Scientist: The target is small ribosomal subunit protein uS11 from Prochlorococcus marinus: MAKPTKKTGSKKTKRNVPNGVAHIQSTFNNTIVSIADTAGEVIAWSSAGASGFKGARKGTPFAAQTAAEAAARRALEQGMRQIEVLVRGPGSGRETAIRALQVAGLEITLIRDVTPLPHNGCRRPKRRRV

The starting minibinder is: QSPRSKLIRKLFEEAIEAPEEELDILLDFIEDAMEQAEELGDDMTEEEAARILEEGERRFEERLRRYRAENQ

Structure prediction before any mutation:
Amino acid sequence: MAKPTKKTGSKKTKRNVPNGVAHIQSTFNNTIVSIADTAGEVIAWSSAGASGFKGARKGTPFAAQTAAEAAARRALEQGMRQIEVLVRGPGSGRETAIRALQVAGLEITLIRDVTPLPHNGCRRPKRRRV
Amino acid sequence: QSPRSKLIRKLFEEAIEAPEEELDILLDFIEDAMEQAEELGDDMTEEEAARILEEGERRFEERLRRYRAENQ
């Protein structure tokens, strides 16, 4: 039988995405890390909850580290090498998540605290009570 | 842009813009929605994406309403 191994095309997961943006959303109770390409498509994500932490443990620096490591590993598999980091929230894990991205092998070119900024520079002055 | 990509982008855009009070509650529902999207994979349809978003928004609003009632 001729080998059907040539059906490897669209099933591969590698996208060769060398540059991107990581968003770290960290509160006292959870940390979510997402990594997107320059077009805004999220290519990798994880969170303290997705990493198996429950309850109060989701708000720990270790849970944030684990979430960041998982997201970074998936981004690296897709060829990502350099990221900008946009961080939000008061959680104790935000710095440990940033460091975990760097230790995993992503080069961080910029770190910015975006809490709480309008998306895309649009202003939202109508929100009076929040 | 695929339905999965649109859903995921919308979820994280909402986290970026959420008021501080809402962020904790919102993250739980984002986790749930993302896990459903991962289970469905790249073949997720527009209808499935809309269902995930609608369910998440409804549960988020209910929990936010309860949170506000308990704190007032």
């Amino acid at each position: 039988m001729a080998k059907p191994t040539k059906k490897t095309g669209s099933k591969k997961t590698k996208r060769n995405v060398p540059n991107g943006v990581a968003h770290i959303q960290s509160t006292f109770n959870n940390t979510i890390v997402s990594i997107a390409d320059t077009a805004g498509e999220v290519i990798a994500w994880s969170s303290a909850g997705a990493s198996g932490f429950k309850g109060a443990r989701k708000g720990t620096p270790f849970a944030a580290q684990t979430a960041a490591e998982a997201a970074a590993r998936r981004a690296l598999e897709q060829g990502m090498r350099q990221i900008e980091v946009l961080v939000r929230g008061p959680g104790s894990g935000r710095e440990t998540a940033i460091r975990a991205l760097q230790v995993a092998g992503l080069e961080i070119t910029l770190i910015r605290d975006v809490t709480p900024l309008p998306h895309n520079g649009c202003r939202r002055p109508k929100r009076r009570r929040v | 842009q695929s339905p999965r990509s649109k859903l995921i982008r919308k979820l994280f855009e909402e986290a970026i813009e959420a008021p501080e009070e809402e962020l904790d509650i919102l993250l739980d529902f984002i986790e749930d929605a993302m896990e459903q999207a991962e289970e469905l994979g790249d073949d997720m349809t527009e209808e499935e994406a809309a269902r995930i978003l609608e369910e998440g928004e409804r549960r988020f609003e209910e929990r936010l309403r309860r949170y506000r009632a308990e704190n007032q």

Every structure and binding outcome here is a computed prediction, not a laboratory measurement.

Does E31→Q + E35→M give this binder better affinity than it starts with?

Colleague: No, poorer predicted affinity. In binder helix 2, E31 forms a salt bridge with target K58 and hydrogen bonds with target N30, S47 and the G49 backbone. Of these bonds, neutral glutamine keeps only the one to S47. Binder M35 settles against target W45, but apparently cannot compensate.

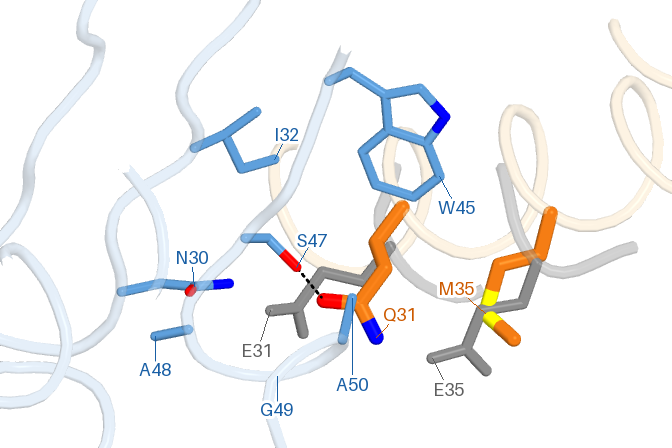
E31→Q + E35→M near target N30, W45 and S47, with old side chains gray, new ones orange and target residues blue. Each close-up shows one of several predicted models, with close polar atoms joined by dashes; the text goes by what most predictions agree on, which may be fewer bonds.

Scientist: Would F12→M + I16→D be a step backward?

Colleague: No, a predicted step forward, so this becomes the parent sequence. The binder shifts, and position 12 in helix 1 trades target S34, V42 and W45 for H23 and Q25, keeping I32. Binder D16 hydrogen-bonds to target H23 and Q25, where isoleucine rested against H23. That polar pairing may help, though neither swap is tested alone.

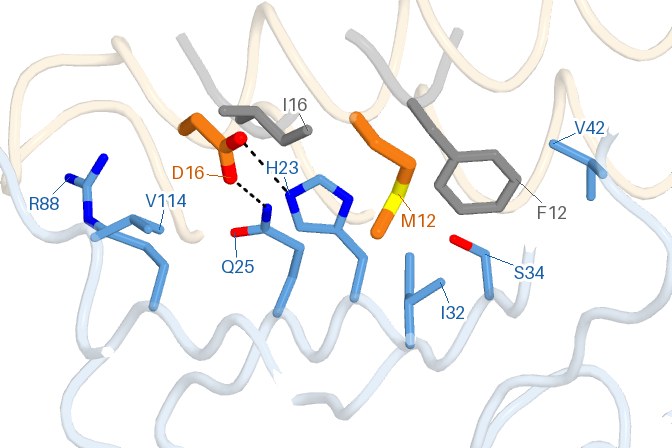
F12→M + I16→D beside target H23, Q25, I32 and R88.

Scientist: Would you keep the E31→R design or drop it?

Colleague: Drop it; predicted binding suffers. Arginine still hydrogen-bonds to target N30, but loses the bonds to S47 and G49 and the salt bridge to K58. Binder D28 loses its bridge to that lysine too, suggesting that positive charge is unwelcome here.

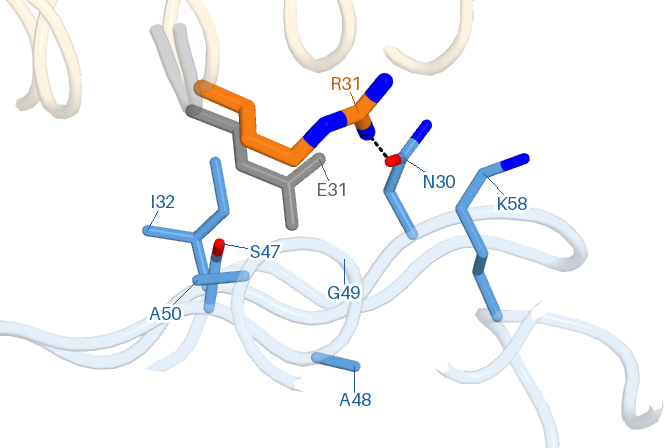
E31→R with target N30, S47, G49 and K58.

Scientist: Up, down, or flat: binding after E31→S?

Colleague: Down, in the prediction. Serine retains only the hydrogen bond to target S47. It is uncharged and probably too short to reach glutamate's other partners.

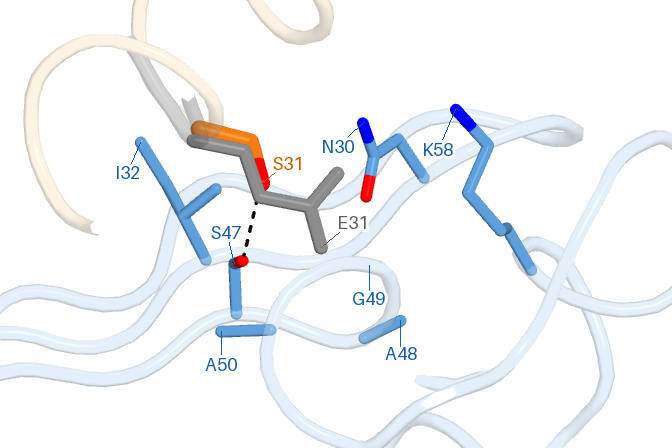
E31→S with target N30, S47, G49 and K58.

Scientist: Is L27→E + D28→N affinity-enhancing, affinity-reducing, or affinity-neutral?

Colleague: Strongly affinity-reducing, as modelled. In helix 2, binder L27 lies against target Q25, T27 and I32, whereas glutamate offers just a hydrogen bond to T27. Asparagine at 28 gives up the salt bridge to target K58. The binder shifts, and helix 1 loses bonds to target H23 and R88. Both lost hydrophobic packing and lost charge pairing could contribute.

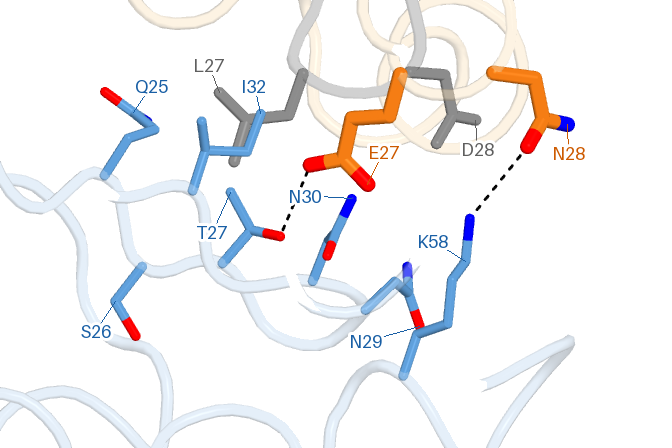
L27→E + D28→N beside target Q25, T27, I32 and K58.

Scientist: Hypothetically, would I8→V + I30→M make binding worse or better?

Colleague: Worse, by prediction. Position 8 in helix 1 still touches target V42, and position 30 in helix 2 still touches target I32. The contacts don't explain the decline.

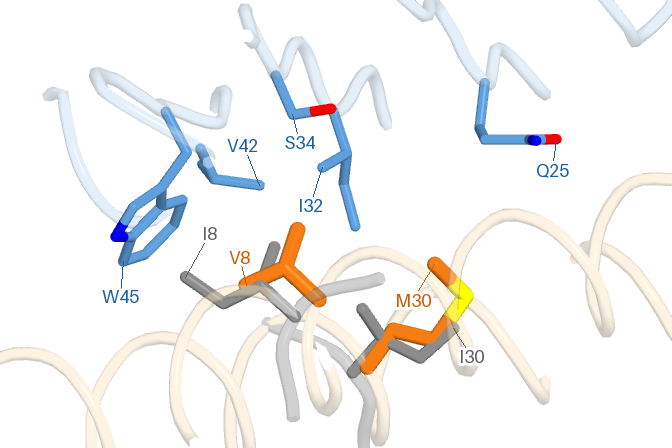
I8→V + I30→M near target I32, V42 and W45.

Scientist: Does I8→L give better affinity than the parent sequence has?

Colleague: Yes, better computed affinity, and the swap carries forward. Leucine keeps the contact with target V42 and also reaches W45. Binder M12 gains packing against target A36 and V42, although binder S2 and S5 lose contacts. Leucine branches farther from the backbone, which may fit this hydrophobic patch better.

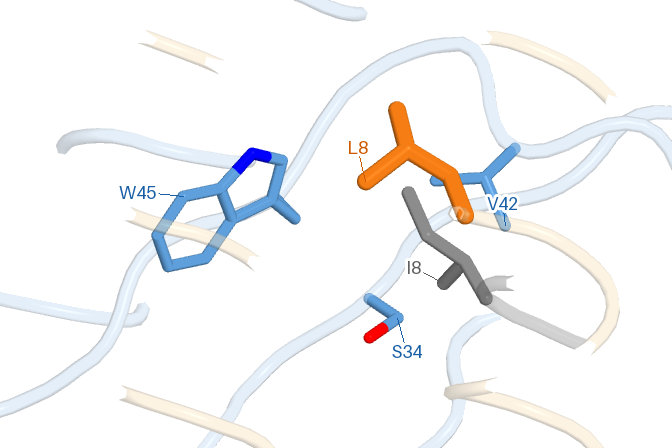
I8→L beside target S34, V42 and W45.

Scientist: Would E38→K be a step backward?

Colleague: Yes, predicted binding worsens sharply. In binder helix 2, E38 hydrogen-bonds to target W45 and forms a salt bridge with target R74. Lysine does neither and only grazes the tryptophan. Reversing the charge probably turns attraction to the arginine into repulsion.

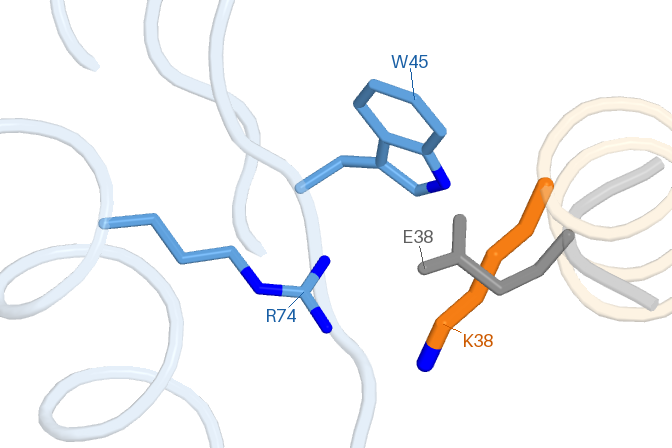
E38→K with target W45 and R74.

Scientist: Would you keep D28→S + E31→Q or drop it?

Colleague: Drop it; modelled binding suffers badly. Binder D28 only brushes target N30 and K58 in this parent sequence, and serine makes no lasting contact. Glutamine at 31 holds on to target N30 but loses S47, G49 and K58. Removing both negative charges near that lysine is a plausible cause.

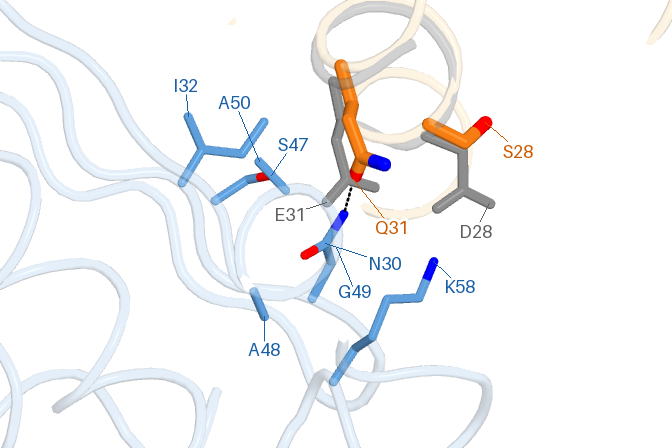
D28→S + E31→Q near target N30, S47 and K58.

Scientist: Up, down, or flat: binding after D16→Q + E35→M?

Colleague: Up, as predicted, and both swaps join the parent sequence. Glutamine keeps the hydrogen bond to target H23 and the backbone bond to R88, but releases Q25. Methionine stays against target W45 and replaces a hydrogen bond to the A50 backbone with packing, which may suit those nonpolar side chains. Binder D28 also gains a bond to target N30. Neither swap can take sole credit.

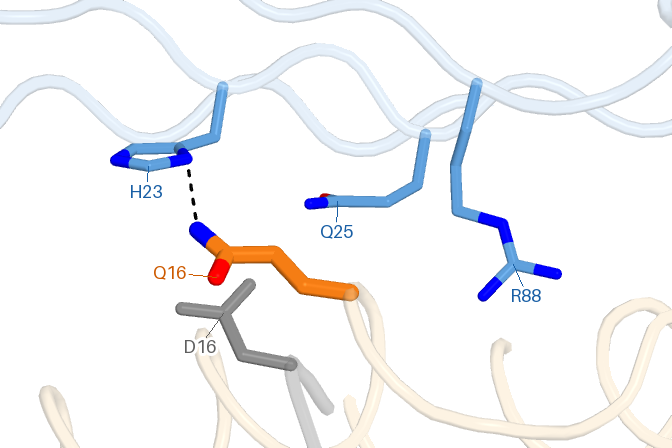
D16→Q beside target H23, Q25 and R88.

Scientist: How would you categorise M34→Y: affinity-enhancing, affinity-reducing, or affinity-neutral?

Colleague: Affinity-enhancing in the prediction, making this the new parent sequence. Methionine at this helix 2 position leans only on target W45. Tyrosine keeps that contact, adds target I32 and hydrogen-bonds to target S34. A ring tipped with a hydroxyl seems well matched to a hydrophobic surface containing a serine.

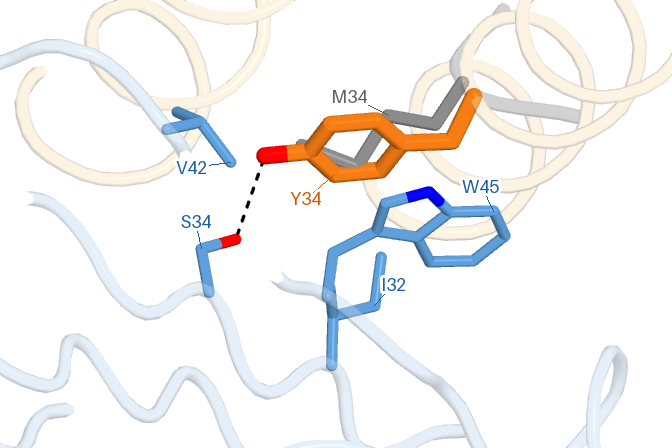
M34→Y with target I32, S34 and W45.

Scientist: Would E31→H make this binder worse at binding or better?

Colleague: Worse, as computed. Histidine hydrogen-bonds to target S47 and touches G49 and A50, but lacks glutamate's bonds to their backbones and to N30, along with the K58 salt bridge. A mostly neutral ring seems a poor substitute for the carboxylate.

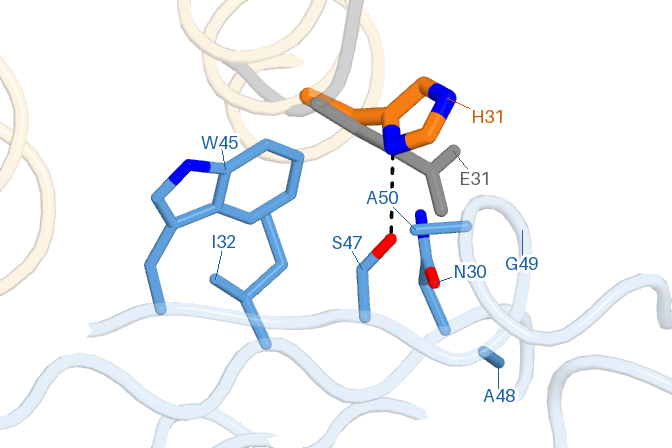
E31→H near target N30, S47, G49 and A50.

Scientist: Does going back with L8→I give better affinity?

Colleague: No, poorer predicted affinity. Either side chain touches target V42, but with isoleucine, binder M12 loses target A36, and binder M35 trades target W45 for G49. This agrees with the earlier preference for leucine and suggests that shape here influences packing elsewhere.

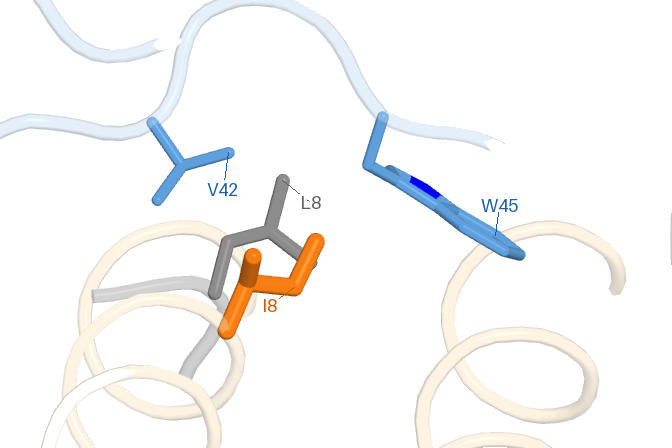
L8→I beside target V42 and W45.

Scientist: Would E22→M be a step backward?

Colleague: Yes, binding is expected to worsen. Early in helix 2, binder E22 forms a salt bridge with target R129. Methionine has no charge to offer and finds no stable partner, so the missing bridge is the likely cost.

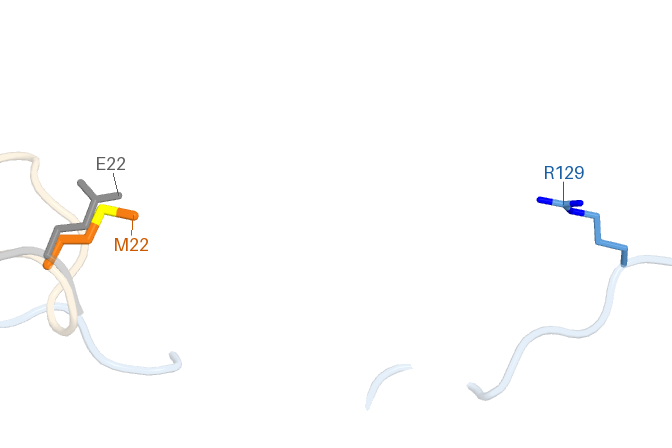
E22→M with target R129.

Scientist: Keep or drop M12→H + Y34→L?

Colleague: Drop it; predicted binding falls steeply. Histidine gains a hydrogen bond to target H23 but loses methionine's packing against target S34 and A36. Leucine retains target W45 while giving up tyrosine's contact with target I32 and bond to target S34. Both swaps cover less of the target's strands, and their effects can't be separated.

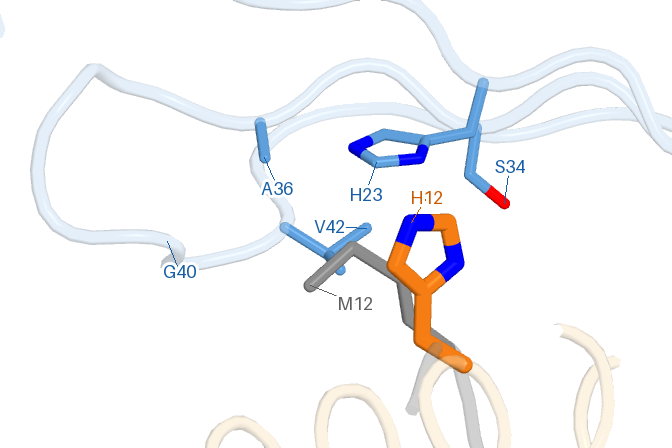
M12→H near target H23, S34, A36 and V42.

Scientist: Up, down, or flat after R9→Y + E61→M?

Colleague: Predicted binding goes down. In helix 1, binder R9 hydrogen-bonds to the backbone of target A39 and rests against G40; tyrosine keeps only the G40 contact. Position 61, in helix 3, has no lasting target contact either way. The lost bond may matter, though an effect of E61→M on the binder's fold remains possible.

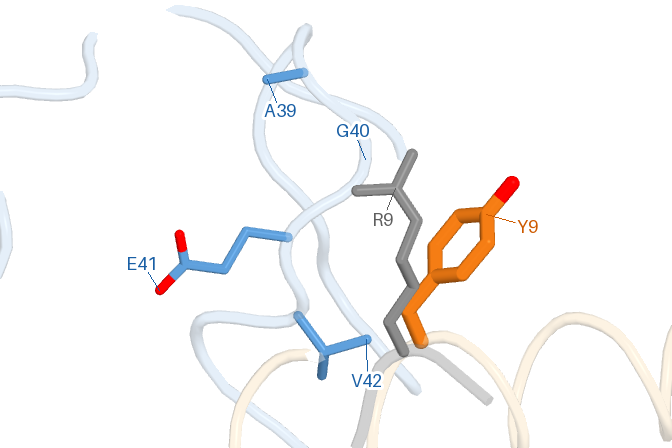
R9→Y beside target A39, G40, E41 and V42.

Scientist: Which design comes out best overall?

Colleague: The one carrying I8→L + F12→M + I16→Q + M34→Y + E35→M. It has a confidently modelled interface and is predicted to bind far better than the starting design: QSPRSKLLRKLMEEAQEAPEEELDILLDFIEDAYMQAEELGDDMTEEEAARILEEGERRFEERLRRYRAENQ

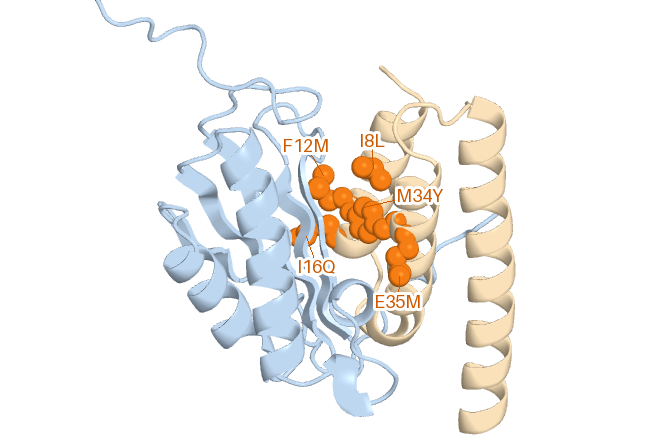
The final complex, with the target pale blue, the binder pale orange and side chains that differ from the start as orange spheres.

Scientist: So what does this target want from a binder?

Colleague: The predictions favor acidic side chains along binder helix 2. E31 is the clearest case: it ties together target N30, S47, K58 and the nearby backbone, and every design replacing it fares worse. Binder E22 pairs with target R129, and binder D28 with target K58, though D28 is never changed alone. Binder E38 bonds to target W45, although its bridge to R74 is absent from the final model.

They also favor well-fitted packing across the target's strands and neighbouring loop: leucine over isoleucine at binder position 8, and tyrosine at 34. Binder M12, L27, I30 and M35 supply further nonpolar contact, and Q16 a hydrogen bond to target H23, but their support comes from paired swaps. Binder A15, A18, E20, L23 and D24 engage target R88, T27 or N29 and remain untested.

The predictions argue against neutralising or reversing those acidic charges, and more tentatively against putting polar side chains at binder positions 12 and 27 or giving up binder R9's hydrogen bond.